Design review: a minibinder for the IS150 InsJ-like helix-turn-helix protein

The starting design is a helical minibinder of 87 residues: SQKEILKDYLREDGPDDIDMADVAKFLVYNGGITFEEAKEAYREVGIPITKERLKELLEFLKEMRSQEDTPAARAAIRGARREIRRR

Its target is the bacterial insertion element IS150 protein InsJ-like helix-turn-helix domain-containing protein, or possibly one domain of it: MPPNERKRSKTDVLAEDGTLNPTPSNVLDAKFQEGGFFDPHDAVQVKYEMLRRVSVEKASITQISDEYGVSRPTFYQARADFEQGGIAGLVPRKRGPHGPHKIQGEVLAFLKLQHTPGEPLRARELAKLVRKEFGLDVHPRTIERAFGVKKTVE

Modelled complex:
């Protein structure tokens, strides 16, 4: 049986890392359609190149967003992420910038809708739902603290 | 700094090019900006939100909710309706 450290396909790695572009056919720039260096399945590469064309080639944000298959809000988010963290900022994080402070506002409201009062708090399931809905990795204990759950000794 | 990202959008496209469908996406999909923060972004940039633009925004928010009913969409709809009533 081969060892688990053998390299998976690029598409498998992109999907596991959350960087797989779900709509590669929407990337209309010809260099992404030629099967070479530019891979439309790699969301980080796609976002980097769209940002480069706007910044370096002075291309229109609206035209580039349309050509690369992203909304303008997505473009502005990617630009902010890149300005803050460089290429690494374009990679989705498995954890947010500060885990304990993520459970507030709309995340907290979402969790309260998912939890049935009077039942045990299912923190691990709720953490999975937060990851699914918001893309945030939150430790189950952080959820317990947000709901005020104390440890019980018995 | 989701408010700052919206402010960049508002400044760079100018008031005539602002699309309420994009503002709706900021409120529902980009996560973390509330309707009140969006109002603050407009105020800080100096761009007024007319009642007509708020009604247009509300139409897009309702469409987004009909496709996927989320707490963010419900909250944005409540905010837009409240602001329209104040006008």
């Amino acid at each position: 049986m081969p060892p688990n450290e053998r390299k998976r396909s690029k598409t498998d790695v992109l999907a596991e890392d959350g960087t797989l572009n779900p709509t590669p056919s929407n990337v209309l720039d010809a260099k992404f359609q030629e099967g070479g260096f530019f891979d439309p399945h790699d969301a980080v590469q796609v976002k980097y190149e769209m940002l480069r064309r706007v910044s370096v080639e002075k291309a229109s944000i609206t035209q580039i967003s349309d050509e690369y298959g992203v909304s303008r809000p997505t473009f502005y988010q990617a630009r902010a992420d890149f300005e803050q963290g460089g290429i690494a900022g374009l990679v989705p994080r498995k954890r947010g910038p500060h885990g304990p402070h993520k459970i507030q506002g709309e995340v907290l409201a979402f969790l309260k809708l998912q939890h049935t009062p009077g039942e045990p708090l299912r923190a691990r399931e709720l953490a999975k739902l937060v990851r699914k809905e918001f893309g945030l990795d939150v430790h189950p204990r952080t959820i317990e603290r947000a709901f005020g759950v104390k440890k019980t000794v018995e | 700094s989701q408010k700052e990202i919206l402010k960049d959008y508002l400044r760079e496209d100018g008031p005539d090019d602002i699309d309420m469908a994009d503002v709706a996406k900021f409120l529902v999909y980009n996560g973390g900006i509330t309707f009140e923060e969006a109002k603050e972004a407009y105020r800080e940039v100096g761009i007024p939100i007319t009642k007509e633009r708020l009604k247009e925004l509300l139409e897009f928010l309702k469409e987004m909710r009909s496709q996927e009913d989320t707490p963010a969409a419900r909250a944005a709809i409540r905010g837009a309706r409240r602001e329209i009533r104040r006008r």

All structures and outcomes here are computed predictions, with no experiment to confirm them.

The binder rests its first two helices on a mostly helical patch of the target. From helix 1, Q2 hydrogen bonds to target Q77, while I5, D8 and Y9 gather around target Y76. Binder E12 and D13 form salt bridges with target R79 and R72, respectively. From helix 2, D22 also pairs with R72, and joins K25, F26 and N30 against target P73.

Step 1. F26→L replaces the helix 2 ring that lies against target P73 with a smaller, branched side chain. Once this mutation is in the sequence, predicted affinity is far lower. The variant has no reliable placement on the target, and F26 stays. Aromatic faces stack well on proline rings, so leucine probably supplies the hydrophobicity without the shape this spot needs.

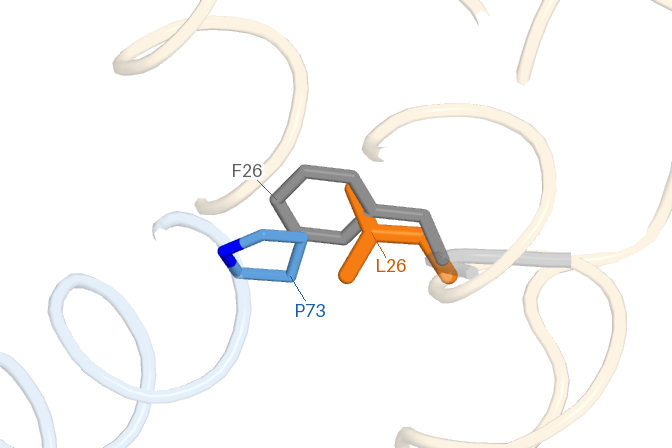
F26→L beside target P73, with the old side chain gray, the new one orange and the target's residues blue. Only one of the repeated predictions is pictured each time, with dashes for its possible hydrogen bonds; only those that persist from model to model count as bonds in the text.

Step 2. N30→L changes a helix 2 residue that touches target P73 and hydrogen bonds to its backbone, and I33→L changes a loop residue with no lasting target contact. The prediction is that the pair strengthens binding, and both are carried forward. L30 keeps the packing without the hydrogen bond, L33 stays clear of the target, and the binder shifts, bringing its K25 against target S71. A nonpolar neighbor may suit the proline better, though neither mutation is tested alone.

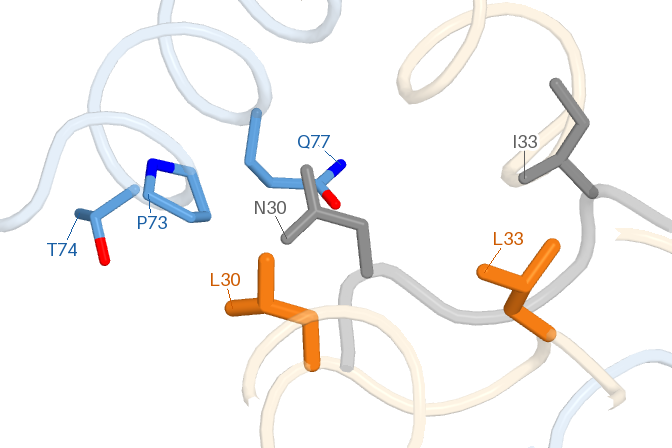
N30→L and I33→L, shown with target P73, T74 and Q77.

Step 3. Y9→R, D13→L and D17→E alter three partners of target R72. Y9 hydrogen bonds to it and lies against both it and target Y76, D13 forms a salt bridge, and loop residue D17 makes a backbone hydrogen bond. Modelled binding goes down sharply from the best design so far, and no dependable pose remains. Removing an acid and adding a positive charge beside an arginine is a plausible cause.

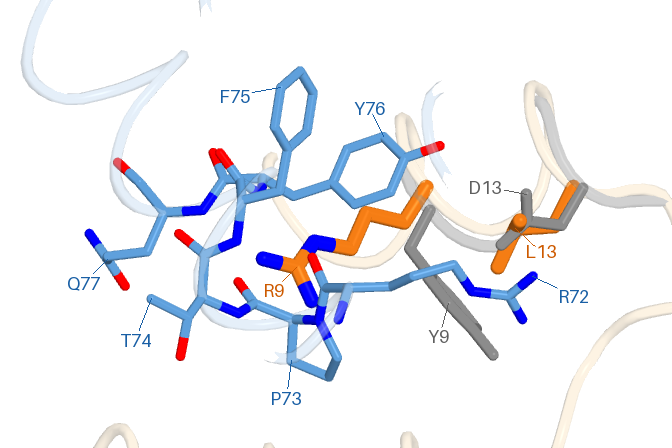
D13→L and Y9→R near target R72, P73 and Y76.

Step 4. D22→S removes the helix 2 acid that pairs with target R72 and touches P73, while F26→H puts a smaller, polar ring at another P73 contact. The variant shows a large loss of predicted affinity and is set aside. Its position on the target is uncertain. Serine cannot form the salt bridge and histidine may cover the proline less well, so either could be responsible.

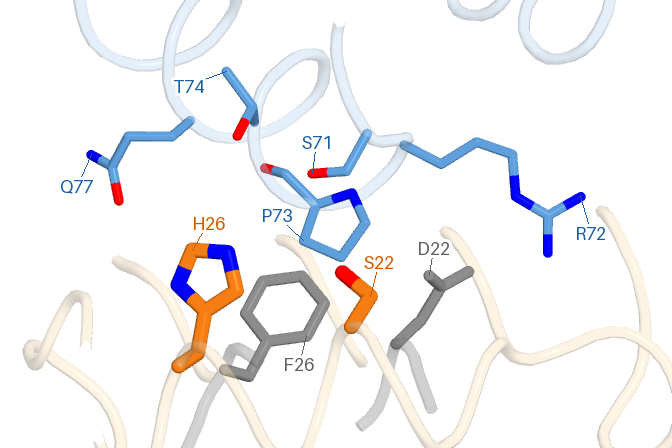
D22→S and F26→H with target S71, R72, P73 and T74.

Step 5. E12→P comes with F26→H. In the best design so far, E12 pairs with target R79 and both touches and hydrogen bonds to target Y76, while F26 meets P73. With these mutations in place, affinity is expected to be much lower, and no convincing complex emerges. Proline removes the charge and lacks the backbone NH that a helix relies on, so it may distort helix 1, in addition to any cost of losing F26.

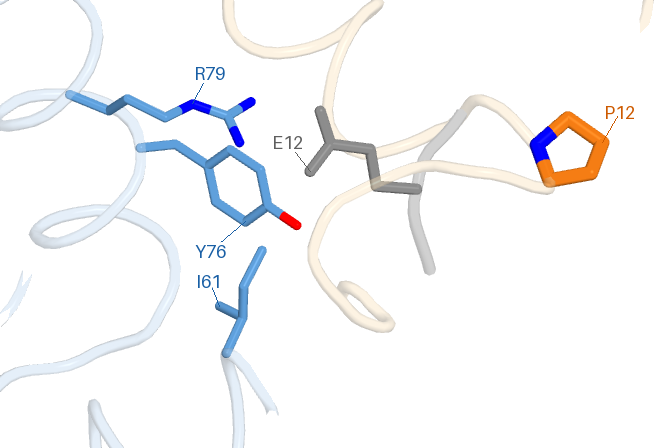
E12→P with target I61, Y76 and R79.

Step 6. D22→M and F26→M put flexible, nonpolar side chains at two contacts with target P73, the first of which also bridges to target R72. The computed result is that binding weakens greatly, leaving the pose unresolved and the step 2 design in place. Methionine offers neither a charge nor a flat ring, which suggests that hydrophobic bulk alone cannot replace this pair.

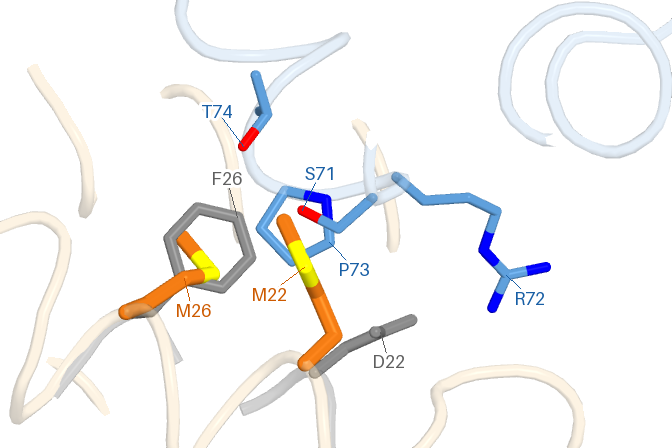
D22→M and F26→M beside target R72 and P73.

Step 7. E12→I and D13→L make two adjacent helix 1 acids hydrophobic. E12 engages target Y76 and R79, and D13 pairs with target R72. Predicted binding falls steeply, so both acids stay. There is no trustworthy pose to inspect, but neither new side chain can form a salt bridge, and the two arginines are probably left short of partners.

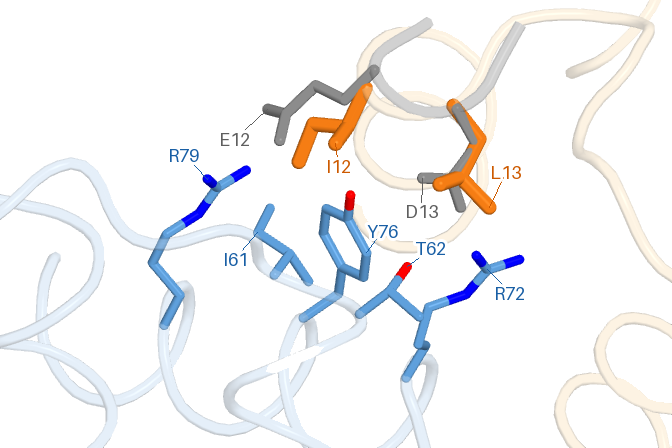
E12→I and D13→L with target R72, Y76 and R79.

Step 8. R78→S shortens a residue in the binder's helix 5 that makes no consistent contact with the target. The variant comes out about level with the best design so far in predicted affinity, and is not carried forward. The pose shifts, but S78 does not engage the target either, which fits a position that contributes little directly.

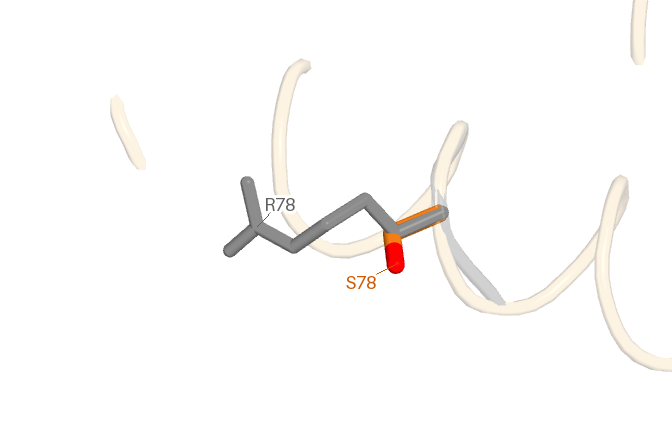
R78→S on the binder, with no target residue near enough to draw.

Step 9. I5→Q, D13→Y and R78→V are made together. I5 nestles against target Y76, Q77 and A80, D13 pairs with target R72, and binder R78 lies outside the interface. Once all three are in, computed affinity is far lower, and the binder cannot be placed with confidence. A polar residue on a largely nonpolar contact and the loss of an acid beside R72 are likelier causes than the helix 5 mutation, though their effects are not separated.

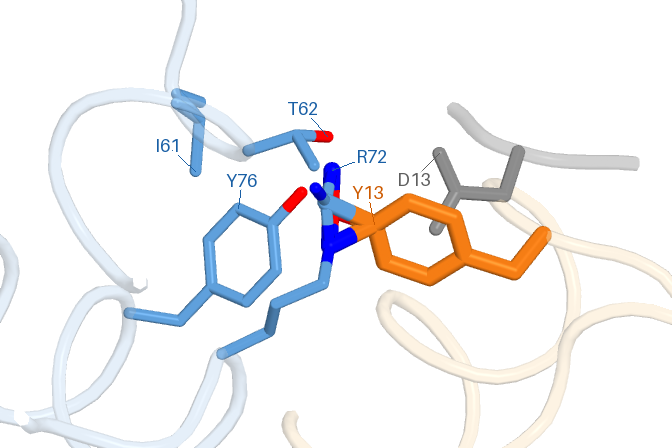
D13→Y among target I61, T62, R72 and Y76.

Step 10. Y9→L and D22→L replace a partner of target R72 on each contact helix. Y9 supplies a hydrogen bond and leans on R72 and target Y76, while D22 supplies a salt bridge and touches target P73. The pair is predicted to weaken binding severely, and gives no settled pose. Leucine can make neither polar interaction, again suggesting that this arginine needs more than packing.

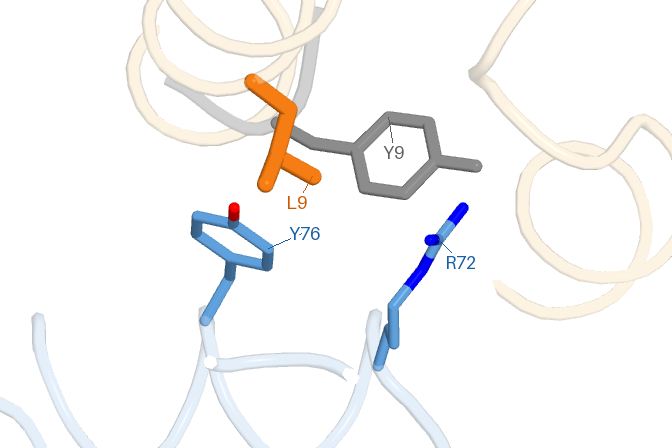
Y9→L with target R72 and Y76.

Step 11. D13→E adds one methylene to the helix 1 acid that pairs with target R72. Modelled binding goes up relative to the step 2 design, making this the best design so far. In a shifted pose, E13 keeps the salt bridge, lies against target R72 and Y76, and hydrogen bonds to Y76. The extra reach appears to let one side chain serve both target residues.

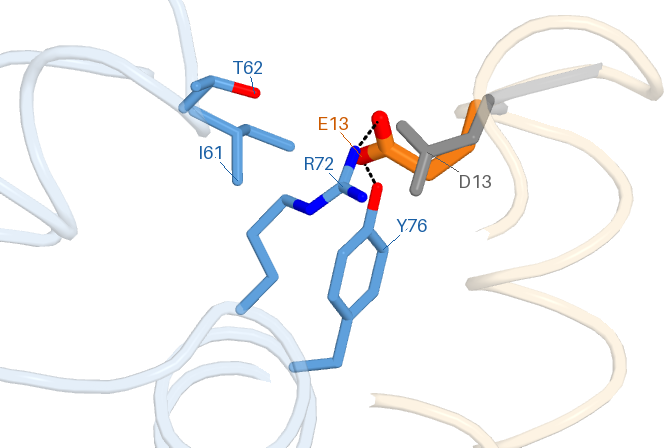
D13→E with target I61, T62, R72 and Y76.

Step 12. E13→Q neutralizes that partner of target R72 and Y76, K25→L changes a contact with target S71 and P73, and F26→V removes the ring against P73. This variant brings a large predicted affinity loss and is dropped. No clear binding arrangement remains. Glutamine keeps the length but cannot form the salt bridge, and valine may cover the proline poorly. Since replacing F26 alone is costly in step 1, the loss cannot simply be assigned to charge.

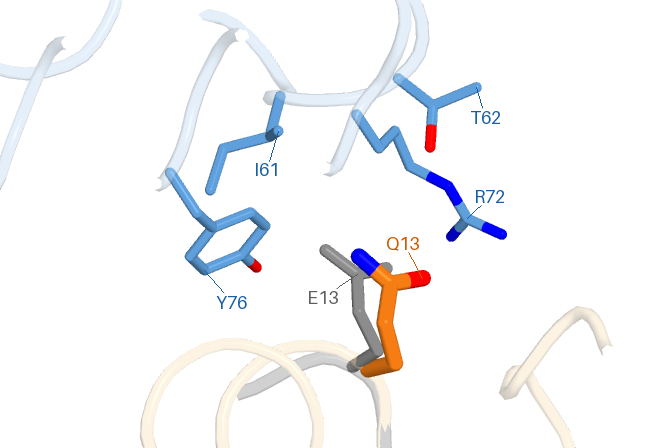
E13→Q near target I61, T62, R72 and Y76.

Step 13. K25→E reverses the charge of the helix 2 residue touching target S71 and P73. With it come E68→D in a binder loop and R78→K in helix 5, both without stable target contacts. With these in the sequence, expected affinity is higher, and all three are carried forward. E25 stays against P73 and hydrogen bonds to target S71 and T74, while binder D68 and K78 remain unengaged. A carboxylate is a good acceptor for serine and threonine hydroxyls, which could explain the gain, but no variant isolates it.

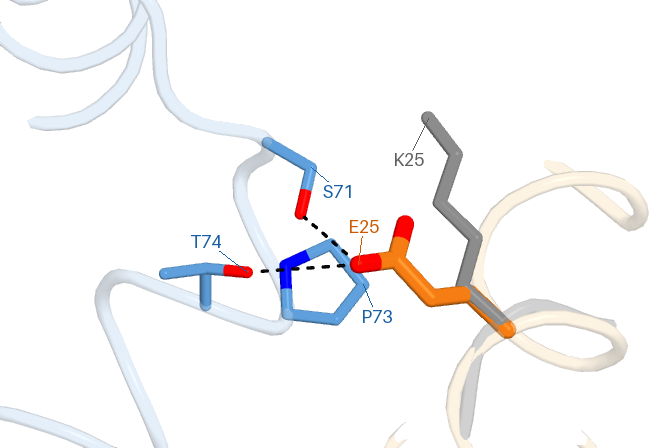
K25→E beside target S71, P73 and T74.

Step 14. Y9→Q and E13→T change two residues that each engage target R72 and Y76, and D17→E changes the loop residue with a backbone hydrogen bond to R72. The prediction is weaker binding than in the best design so far. Q9 touches target R72, P73 and Y76 but lacks the hydrogen bond to R72, and T13 and E17 lose steady contact. Binder E12 gains a hydrogen bond to Y76, apparently too little to offset the thinner network around the arginine.

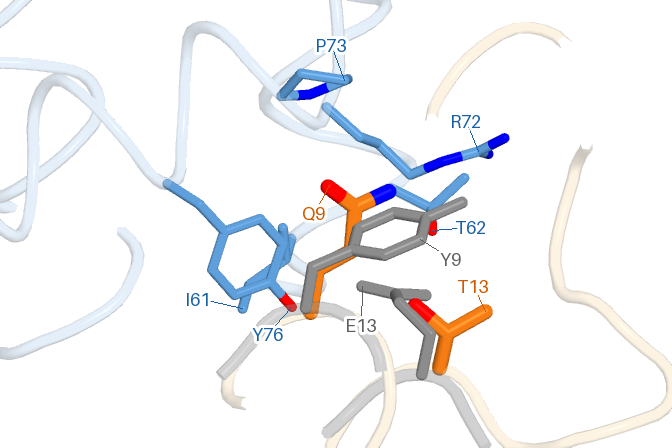
Y9→Q and E13→T with target R72, P73 and Y76.

Step 15. E13→H, D17→Q and E25→S remove three acids. E13 engages target R72 and Y76, D17 has its backbone hydrogen bond to R72, and E25 meets target S71, P73 and T74. Predicted binding goes down, and none is kept. H13 touches target I61, R72 and Y76 and hydrogen bonds to the latter two, while Q17 retains the backbone bond. Binder D8 gains a salt bridge with target R79, and E12 a hydrogen bond to Y76, but S25 keeps only the P73 contact. The lost salt bridge at position 13 and hydrogen bonds at position 25 may outweigh these additions.

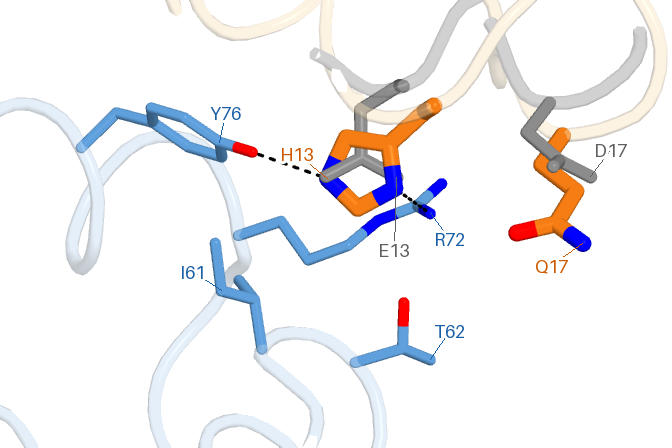
E13→H and D17→Q with target I61, T62, R72 and Y76.

The best design overall comes from step 13: SQKEILKDYLREEGPDDIDMADVAEFLVYLGGLTFEEAKEAYREVGIPITKERLKELLEFLKEMRSQDDTPAARAAIKGARREIRRR

It carries N30→L, I33→L, D13→E, K25→E, E68→D and R78→K. It is predicted to bind far better than the starting design, and its interface is modelled with confidence.

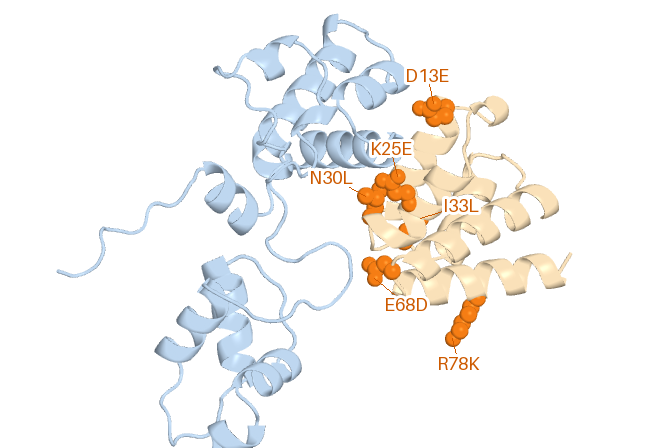
The whole final complex, with the target pale blue, the binder pale orange and the side chains that differ from the start as orange spheres.

The predictions favor a binder that meets the target's arginines with acids and covers the rings of target P73 and Y76. Around target R72, that means E13, D22, the hydrogen bonding tyrosine Y9 and a backbone contact at loop position 17. Glutamate is preferred to aspartate at position 13, probably because it also reaches Y76. Binder E12 supplies the acid for target R79, I5 offers a nonpolar surface to target Y76 and A80, and Q2 and D8 complete the helix 1 face.

At target P73, the favored arrangement is phenylalanine at binder position 26, flanked by L30 and by E25, which reaches target S71 and T74. The case for F26 rests on a single mutation, whereas L30 and E25 are supported only in combination with others. The predictions argue against replacing F26 with an aliphatic or smaller polar residue, putting proline in helix 1, or trading the interface acids and Y9 for side chains that cannot keep their salt bridges and hydrogen bonds, though most of these warnings also come from combined mutations.